The target is a DUF1902 domain-containing protein from Oxalobacteraceae.

Target sequence: MNVSDIELRAWTQIALTSHITPRVRSISIDTDMPSNNMLFRVYSDGALHESALEALNCAVTEIQAGLGCNVKEEYIDLPEPEPMSYLRLVVYARCEDAWVNRDA

Starting nanobody (VHH), numbered sequentially along the chain: QVQLQESGGGLVQPGGSLRLSCAASGFTGKDLQDNWVRQAPEKGLEWVSAITAEWGRTYYKDSVKGRFTVSRDNAKNTLYLQMNSLKPEDAAQYYCAKIAEYRGRARLYRGQGTQVTVSS

Structure prediction before any mutation:
Amino acid sequence: MNVSDIELRAWTQIALTSHITPRVRSISIDTDMPSNNMLFRVYSDGALHESALEALNCAVTEIQAGLGCNVKEEYIDLPEPEPMSYLRLVVYARCEDAWVNRDA
Amino acid sequence: QVQLQESGGGLVQPGGSLRLSCAASGFTGKDLQDNWVRQAPEKGLEWVSAITAEWGRTYYKDSVKGRFTVSRDNAKNTLYLQMNSLKPEDAAQYYCAKIAEYRGRARLYRGQGTQVTVSS
Repeated sequence: MNVSDIELRAWTQIALTSHITPRVRSISIDTDMPSNNMLFRVYSDGALHESALEALNCAVTEIQAGLGCNVKEEYIDLPEPEPMSYLRLVVYARCEDAWVNRDA
Repeated sequence: QVQLQESGGGLVQPGGSLRLSCAASGFTGKDLQDNWVRQAPEKGLEWVSAITAEWGRTYYKDSVKGRFTVSRDNAKNTLYLQMNSLKPEDAAQYYCAKIAEYRGRARLYRGQGTQVTVSS
């Protein structure tokens, strides 16, 4: 695939609309243009319920269709406050600092 | 059962180099990513570097780019961090952290750490 980071953000963020549930902490992506593959990494605050996984699977299907790429999903159980290691592009981040106190 | 053991820390002068190692054992599921994180006294954990299992992509915190190199020897199941041009602000307890599947769930596992001290 041969797409800009602007297009990657646009396709992925549009596809994720209405498909992110509260325990998702962040979603980040990286791509390998020669092989037409995307890594799609989800950090969650505990294991995601099956319905939350299904919602994200719908978003992944839209990304694959829109970009014409293959998506490899990584679902990582990393409870707050563990620091997250993002892939190259962060396309969603849960607001953890503004409403959850870091001192509690 | 699962175990991560760091080594290679020590005392070094500013501008010096160290190579950290992390031997992994007992992991039976799929590896997703190996990471280096560090903690200076009275500070939180700070992510430093990572190497993905998929494609072997390397990632670095901006402050260490060009000075640190992460690598992995799959045959030895060992993660490395080559640290060059060390600065006083790099002094910390360094931990290897593996993201891997275990019993159907991907989680982060962390070792006990190795101390890096930079004399100033």

All structures and binding effects described here are computed predictions, not measurements.

## Variant 1: A106G

Replacing A106 in the nanobody's CDR3 with glycine gave what was expected to be a stronger binder than the starting design. The alanine had rested against target I76 and formed a main-chain hydrogen bond with target D77. Glycine gave up the I76 contact but paired with the backbone of Y75 as well as D77. Losing the methyl group probably let the loop lie more closely along this target strand. The variant became the current lead.

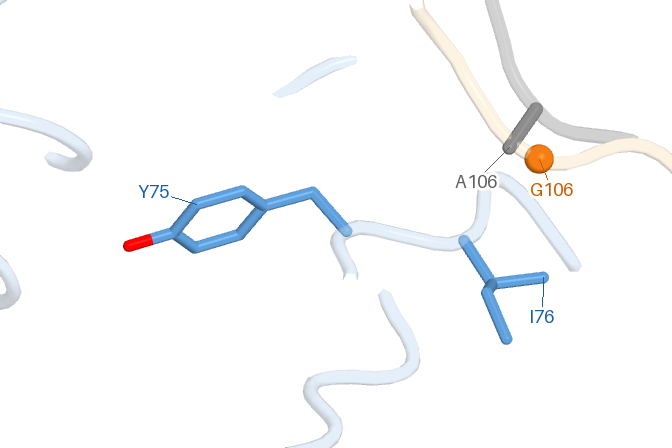
A106G beside target Y75 and I76, with the old side chain in gray, the new residue in orange and the target's residues in blue. Only one of the repeated predictions is pictured each time, with dashes for its possible hydrogen bonds; a bond that most other predictions lack is treated as absent in the text.

## Variant 2: W55T

With W55T in CDR2, the nanobody was expected to be a far weaker binder than the current lead. The tryptophan had spread across target D30, T31, D32, N37, M38 and L39, whereas the threonine variant could not be placed reliably on the target. A small, branched side chain presumably could not cover the strand surface that the flat indole had occupied. W55 was retained.

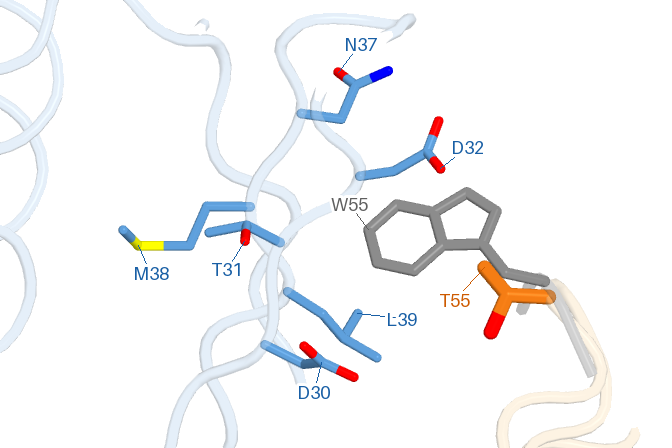
W55T laid onto the earlier design's pose, with target D30, T31, D32, N37, M38 and L39.

## Variant 3: G106Y

A much weaker binder was expected when tyrosine replaced G106 in CDR3. Glycine had hydrogen-bonded to the main chain of target Y75 and D77, but with tyrosine no dependable binding mode emerged. Backbone pairing brings the chains close together, and there was probably too little room for an aromatic ring. The lead kept its glycine.

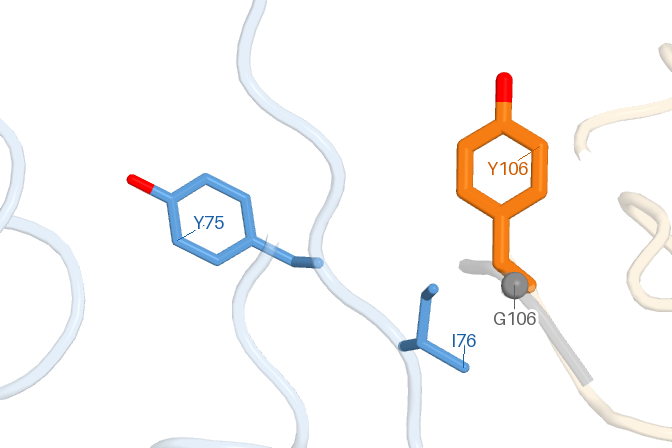
G106Y beside target Y75 and I76.

## Variant 4: R107S

The CDR3 substitution R107S left the expected binding strength about the same. Although R107 had formed a salt bridge with target D77 in the starting design, it only grazed that residue in the current lead, and serine did likewise. Meanwhile, the nanobody's R105 picked up a salt bridge with D77, suggesting that a neighboring arginine could serve this acid. The substitution was not carried forward.

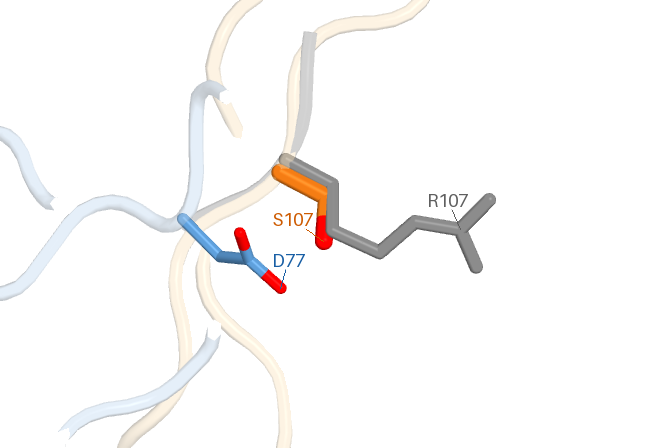
R107S with target D77.

## Variant 5: N35H

The variant carrying N35H in CDR1 was expected to be a far weaker binder. The asparagine had made a hydrogen bond to S85 in a target loop, and with histidine the arrangement of the complex became uncertain. Histidine can form hydrogen bonds too, but its ring is bulkier and holds its polar atoms differently, so the site may depend on the size and geometry of the amide. N35 stayed.

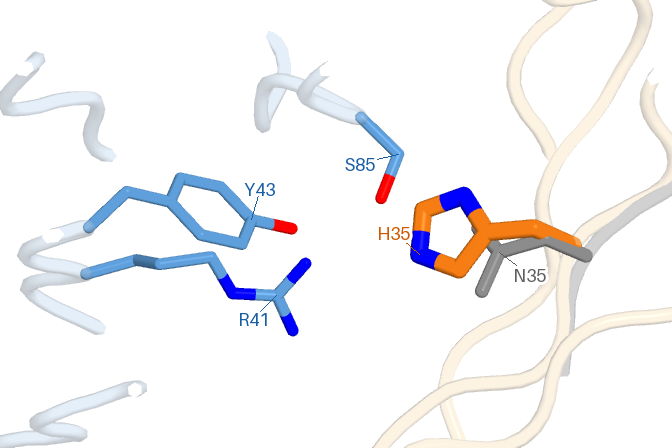
N35H superimposed on the earlier design's pose, with target R41, Y43 and S85.

## Variant 6: Q33E

Exchanging Q33 in CDR1 for glutamate was expected to make the nanobody a stronger binder. Glutamine had lain against target R41 and hydrogen-bonded to it and to target S85. Glutamate preserved the packing and the bond to S85 while engaging R41 in a salt bridge. Because the side chains have nearly the same shape, the gain most likely came from placing a negative charge beside the arginine. This variant, carrying A106G and Q33E, became the current lead.

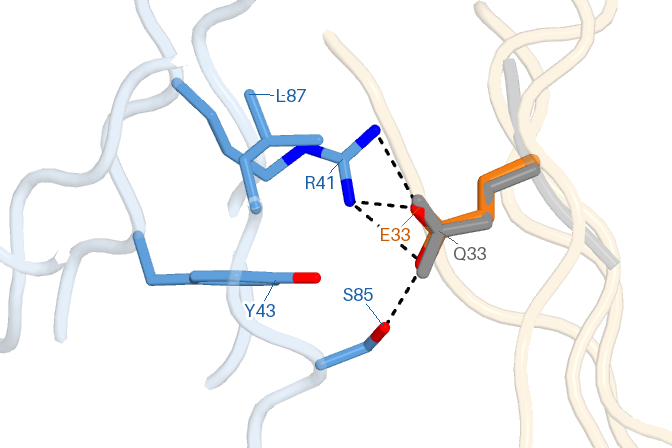
Q33E among target R41, Y43, S85 and L87.

## Variant 7: K30E

After the charge reversal K30E in CDR1, the nanobody was expected to bind about as well as the current lead. The lysine had no persistent contact with the target. Glutamate formed a salt bridge with target K72, and the nanobody's W55 gained contact with target D30. The new ion pair may have done little more than repay the cost of displacing water and ordering flexible side chains. The lead kept K30.

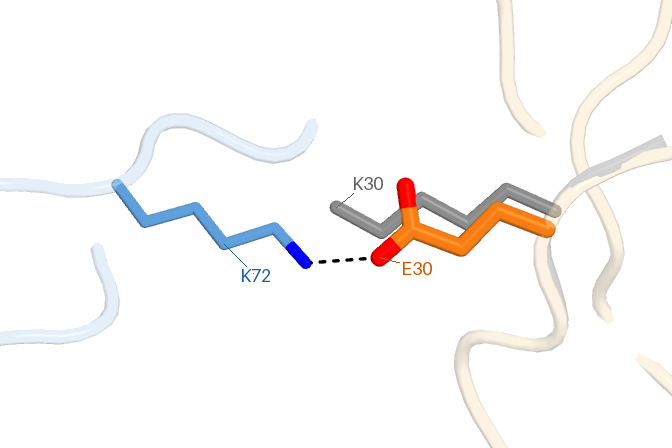
K30E with target K72.

## Variant 8: W55F

Phenylalanine in place of W55 in CDR2 was expected to give a weaker binder. The smaller ring still lay against target D32, N37 and L39, but it no longer reached T31 or M38. An aromatic face seemed to preserve part of the tryptophan's contribution, while covering the whole patch took the larger indole. The substitution was set aside.

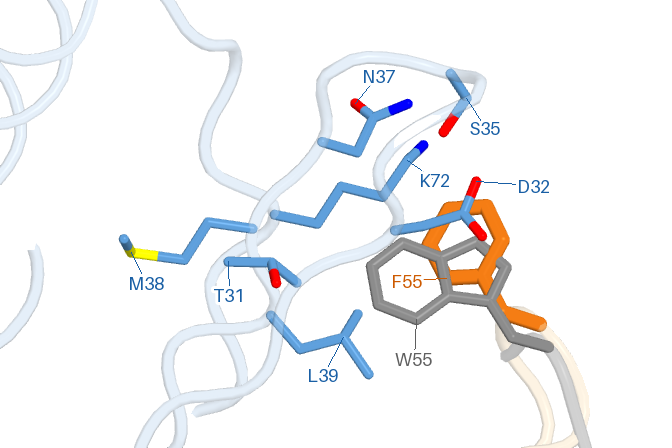
W55F with target T31, D32, S35, N37, M38, L39 and K72.

## Variant 9: E33R

Reversing the charge in CDR1 with E33R produced what was expected to be a far weaker binder. Glutamate had packed and paired with target R41 and hydrogen-bonded to target S85, whereas the arginine variant had no well-defined position on the target. A longer, positive side chain facing R41 would plausibly turn attraction into repulsion. That fitted the predicted order here, with glutamate ahead of neutral glutamine and arginine well behind. E33 was retained.

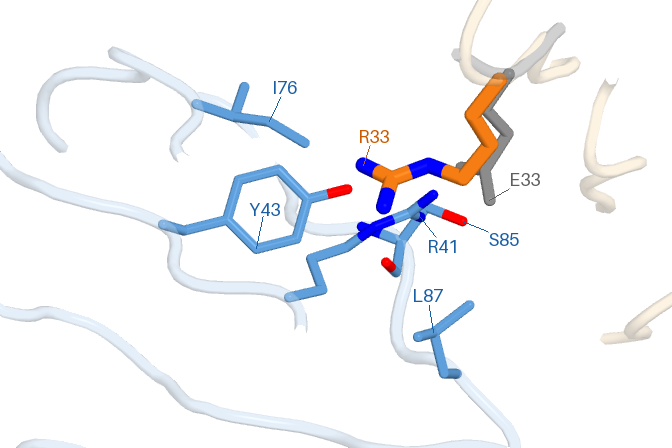
E33R laid onto the earlier design's pose, with target R41, Y43, I76, S85 and L87.

## Variant 10: W55Y

The CDR2 variant W55Y was expected to be a much weaker binder than the current lead. Tyrosine kept the packing against target D32 and L39 and made hydrogen bonds to target S35 and N37, but lost the tryptophan's packing against T31, M38 and N37. Elsewhere, the nanobody's L32 came away from target I76. Accommodating the hydroxyl may have shifted the binder, which could explain why tyrosine fared worse than phenylalanine. Tryptophan stayed in the lead.

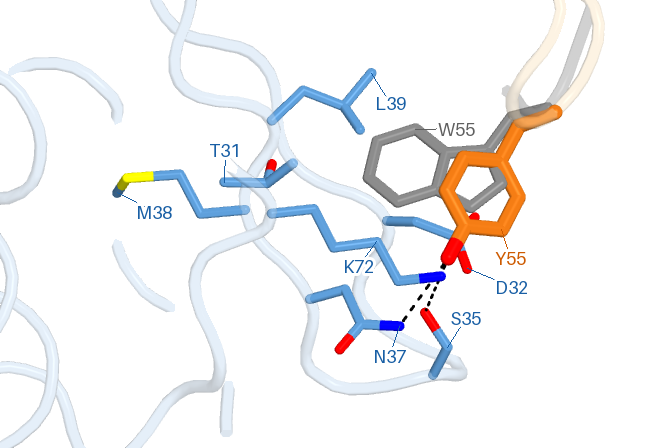
W55Y with target T31, D32, S35, N37, M38, L39 and K72.

## Variant 11: R57Y

A weaker binder was expected from R57Y in CDR2. Arginine had formed salt bridges with target D30 and D32 and a hydrogen bond to the backbone of target T31. Tyrosine maintained that backbone bond, leaned on D30 and hydrogen-bonded to D32. Since it reached the same residues, the loss probably reflected the missing positive charge over this acidic patch. R57 was kept.

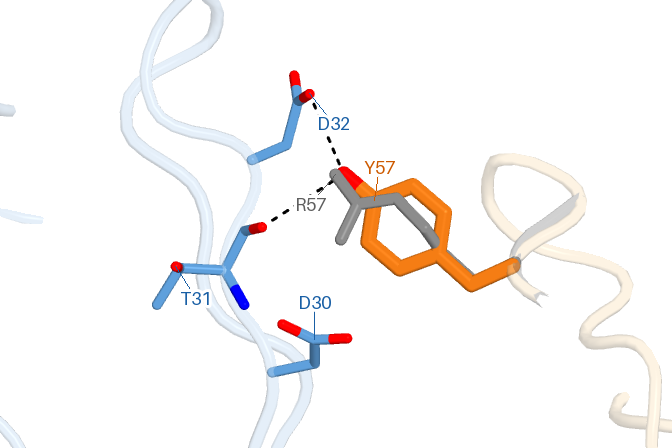
R57Y beside target D30, T31 and D32.

## Variant 12: I99A

Trimming I99 in CDR3 to alanine was expected to leave a far weaker binder. Isoleucine had nestled against target Y43 and I76, and without it the nanobody could not be positioned with confidence. Alanine's methyl group was probably too short to reach this hydrophobic surface, leaving a gap in the interface. The lead was unchanged.

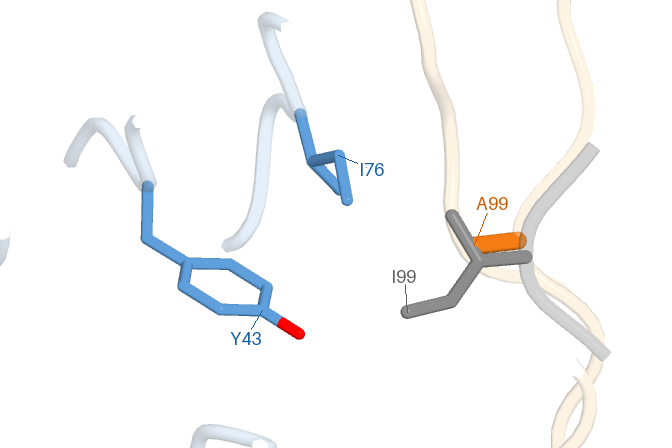
I99A with target Y43 and I76.

## Variant 13: G106W

With G106W in CDR3, the expectation was a much weaker binder. Tryptophan made contact with target I76, but glycine's main-chain hydrogen bonds to target Y75 and D77 disappeared, and the nanobody's E33 lost its packing against target R41. Taken with the alanine and tyrosine variants, this suggested that a side chain here interfered with backbone pairing, and that touching I76 was poor compensation. G106 remained.

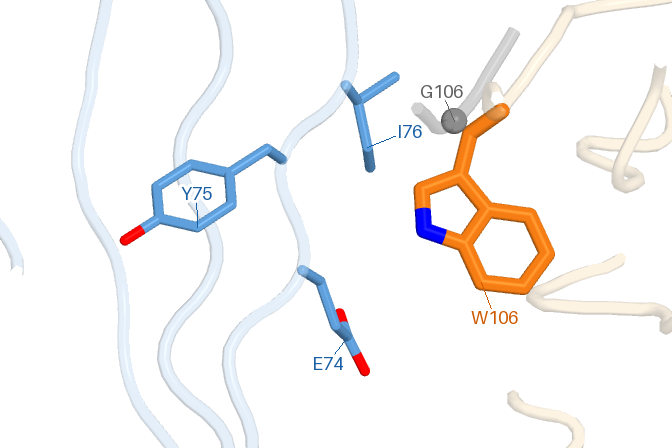
G106W beside target E74, Y75 and I76.

## Variant 14: R57N

Substituting asparagine for R57 in CDR2 was expected to yield a far weaker binder. The salt bridges to target D30 and D32 and the bond to the T31 backbone gave way to a hydrogen bond with D30 alone. The nanobody's W55 also gained contact with D30. Asparagine lacks both the charge and the reach of arginine, which may be why it cost more than the longer tyrosine had. The lead retained arginine.

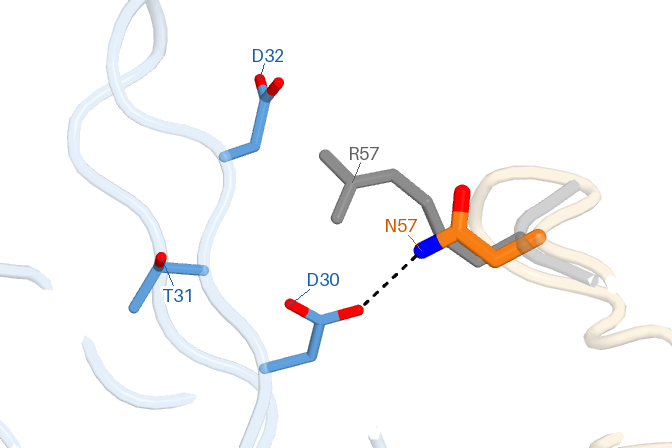
R57N beside target D30, T31 and D32.

## Variant 15: A100V

The nanobody with A100V in CDR3 was expected to be a stronger binder than the current lead. Neither alanine nor valine made lasting contact with the target, so direct contacts did not explain the result. Farther along the loop, however, R105 gained packing and a salt bridge with target D77. The branched valine may have favored a CDR3 conformation better suited to the target. This variant became the current lead, adding A100V to A106G and Q33E.

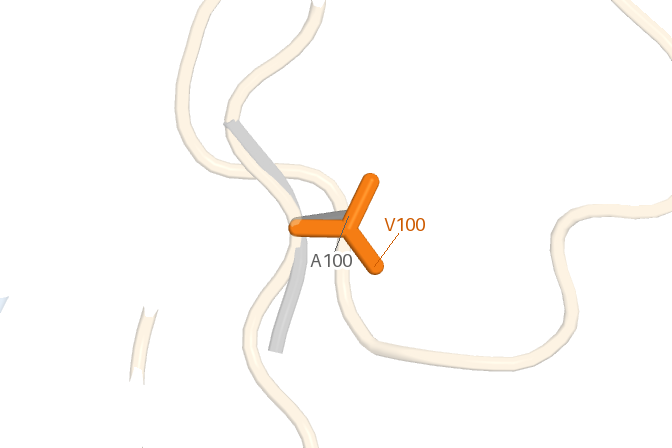
A100V, with no target residue close enough to be drawn.

## Variant 16: L108V

Shortening L108 in CDR3 to valine made no appreciable difference to the expected binding. Both side chains rested against target L78, so a smaller aliphatic group appeared sufficient there. The hydrogen bond between the nanobody's N35 and target S85 was lost, hinting that the earlier N35H penalty involved more than the loss of that bond. The lead kept L108.

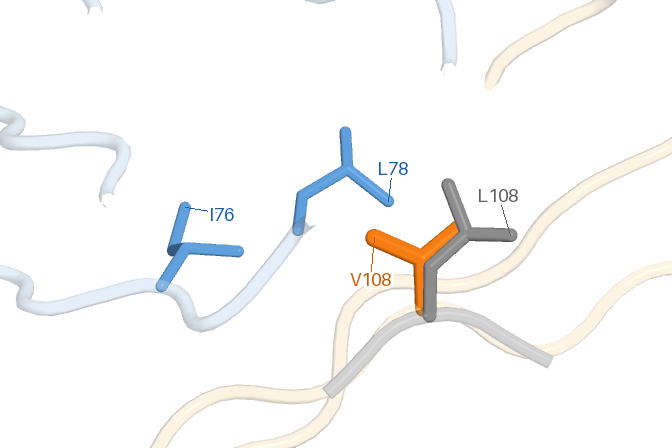
L108V with target I76 and L78.

## Variant 17: G104F

The G104F variant, altered in CDR3, was expected to be neither a stronger nor a weaker binder to any clear degree. Glycine had only brushed target Y75, and phenylalanine did no more despite its size. The ring probably pointed away from the target, where it could be tolerated without contributing. The substitution was not adopted.

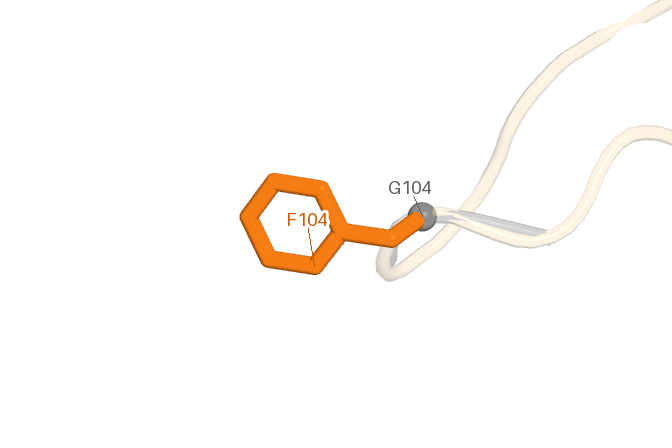
G104F, with no target residue near enough to be shown.

## Variant 18: I99R

Arginine in place of I99 in CDR3 was expected to make a far weaker binder. Where isoleucine had fitted against target Y43 and I76, the arginine variant yielded no trustworthy model of the complex. Burying a long, charged side chain against that surface would probably be costly. Together with I99A, this suggested a need for both adequate bulk and nonpolar character. I99 was retained.

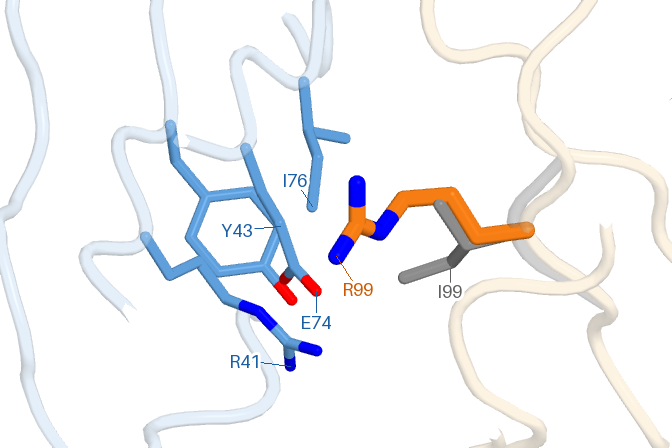
I99R superimposed on the earlier design's pose, with target R41, Y43, E74 and I76.

## The final design and the target's preferences

The best design in the series was variant 15, carrying Q33E, A100V and A106G. It was expected to be a far stronger binder than the starting nanobody, and its interface was predicted with confidence.

Final sequence: QVQLQESGGGLVQPGGSLRLSCAASGFTGKDLEDNWVRQAPEKGLEWVSAITAEWGRTYYKDSVKGRFTVSRDNAKNTLYLQMNSLKPEDAAQYYCAKIVEYRGRGRLYRGQGTQVTVSS

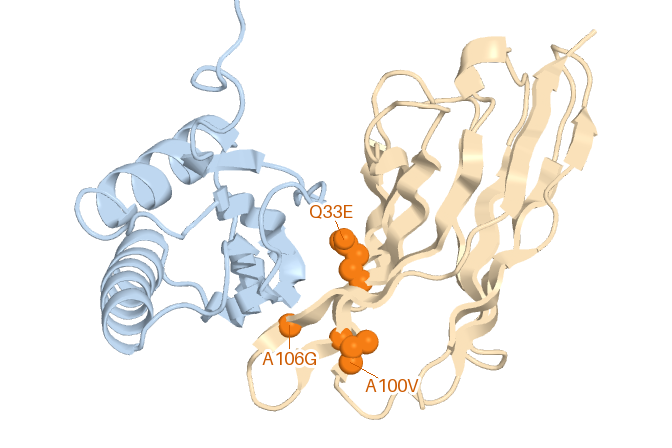
The whole final complex, with the target in pale blue, the nanobody in pale orange and the side chains that differ from the start as orange spheres.

The predictions favored a binder that covered the target's strands closely and matched their local charges. In CDR2, that meant tryptophan at position 55, lying across target T31, D32, N37, M38 and L39, and a long, positive arginine at 57 for target D30 and D32. In CDR1, it meant glutamate at 33 opposite target R41 and a compact asparagine at 35 beside target S85. In CDR3, the preference was for hydrophobic isoleucine at 99 against target Y43 and I76, and for glycine at 106, whose backbone paired with target Y75 and D77. Valine was preferred to alanine at 100, apparently for an indirect reason.

Other contacts completed the modelled interface, although no substitution tested them directly. The nanobody's E54, R105 and R110 formed salt bridges with target K72, D77 and E82, respectively. Its L32 lay against target E74 and I76, while its L45, W47 and Y59 lined the target loop from P83 to R88.

The predictions disfavored smaller side chains at binder position 55, even aromatic ones, along with neutral replacements at 57, positive charge at 33, histidine at 35, a tiny or positively charged residue at 99, and bulk at 106. The substitutions tried at 30, 104, 107 and 108 made little difference, even when one added a salt bridge. Charge matching was favored most where the binder's side chain already sat snugly against the target.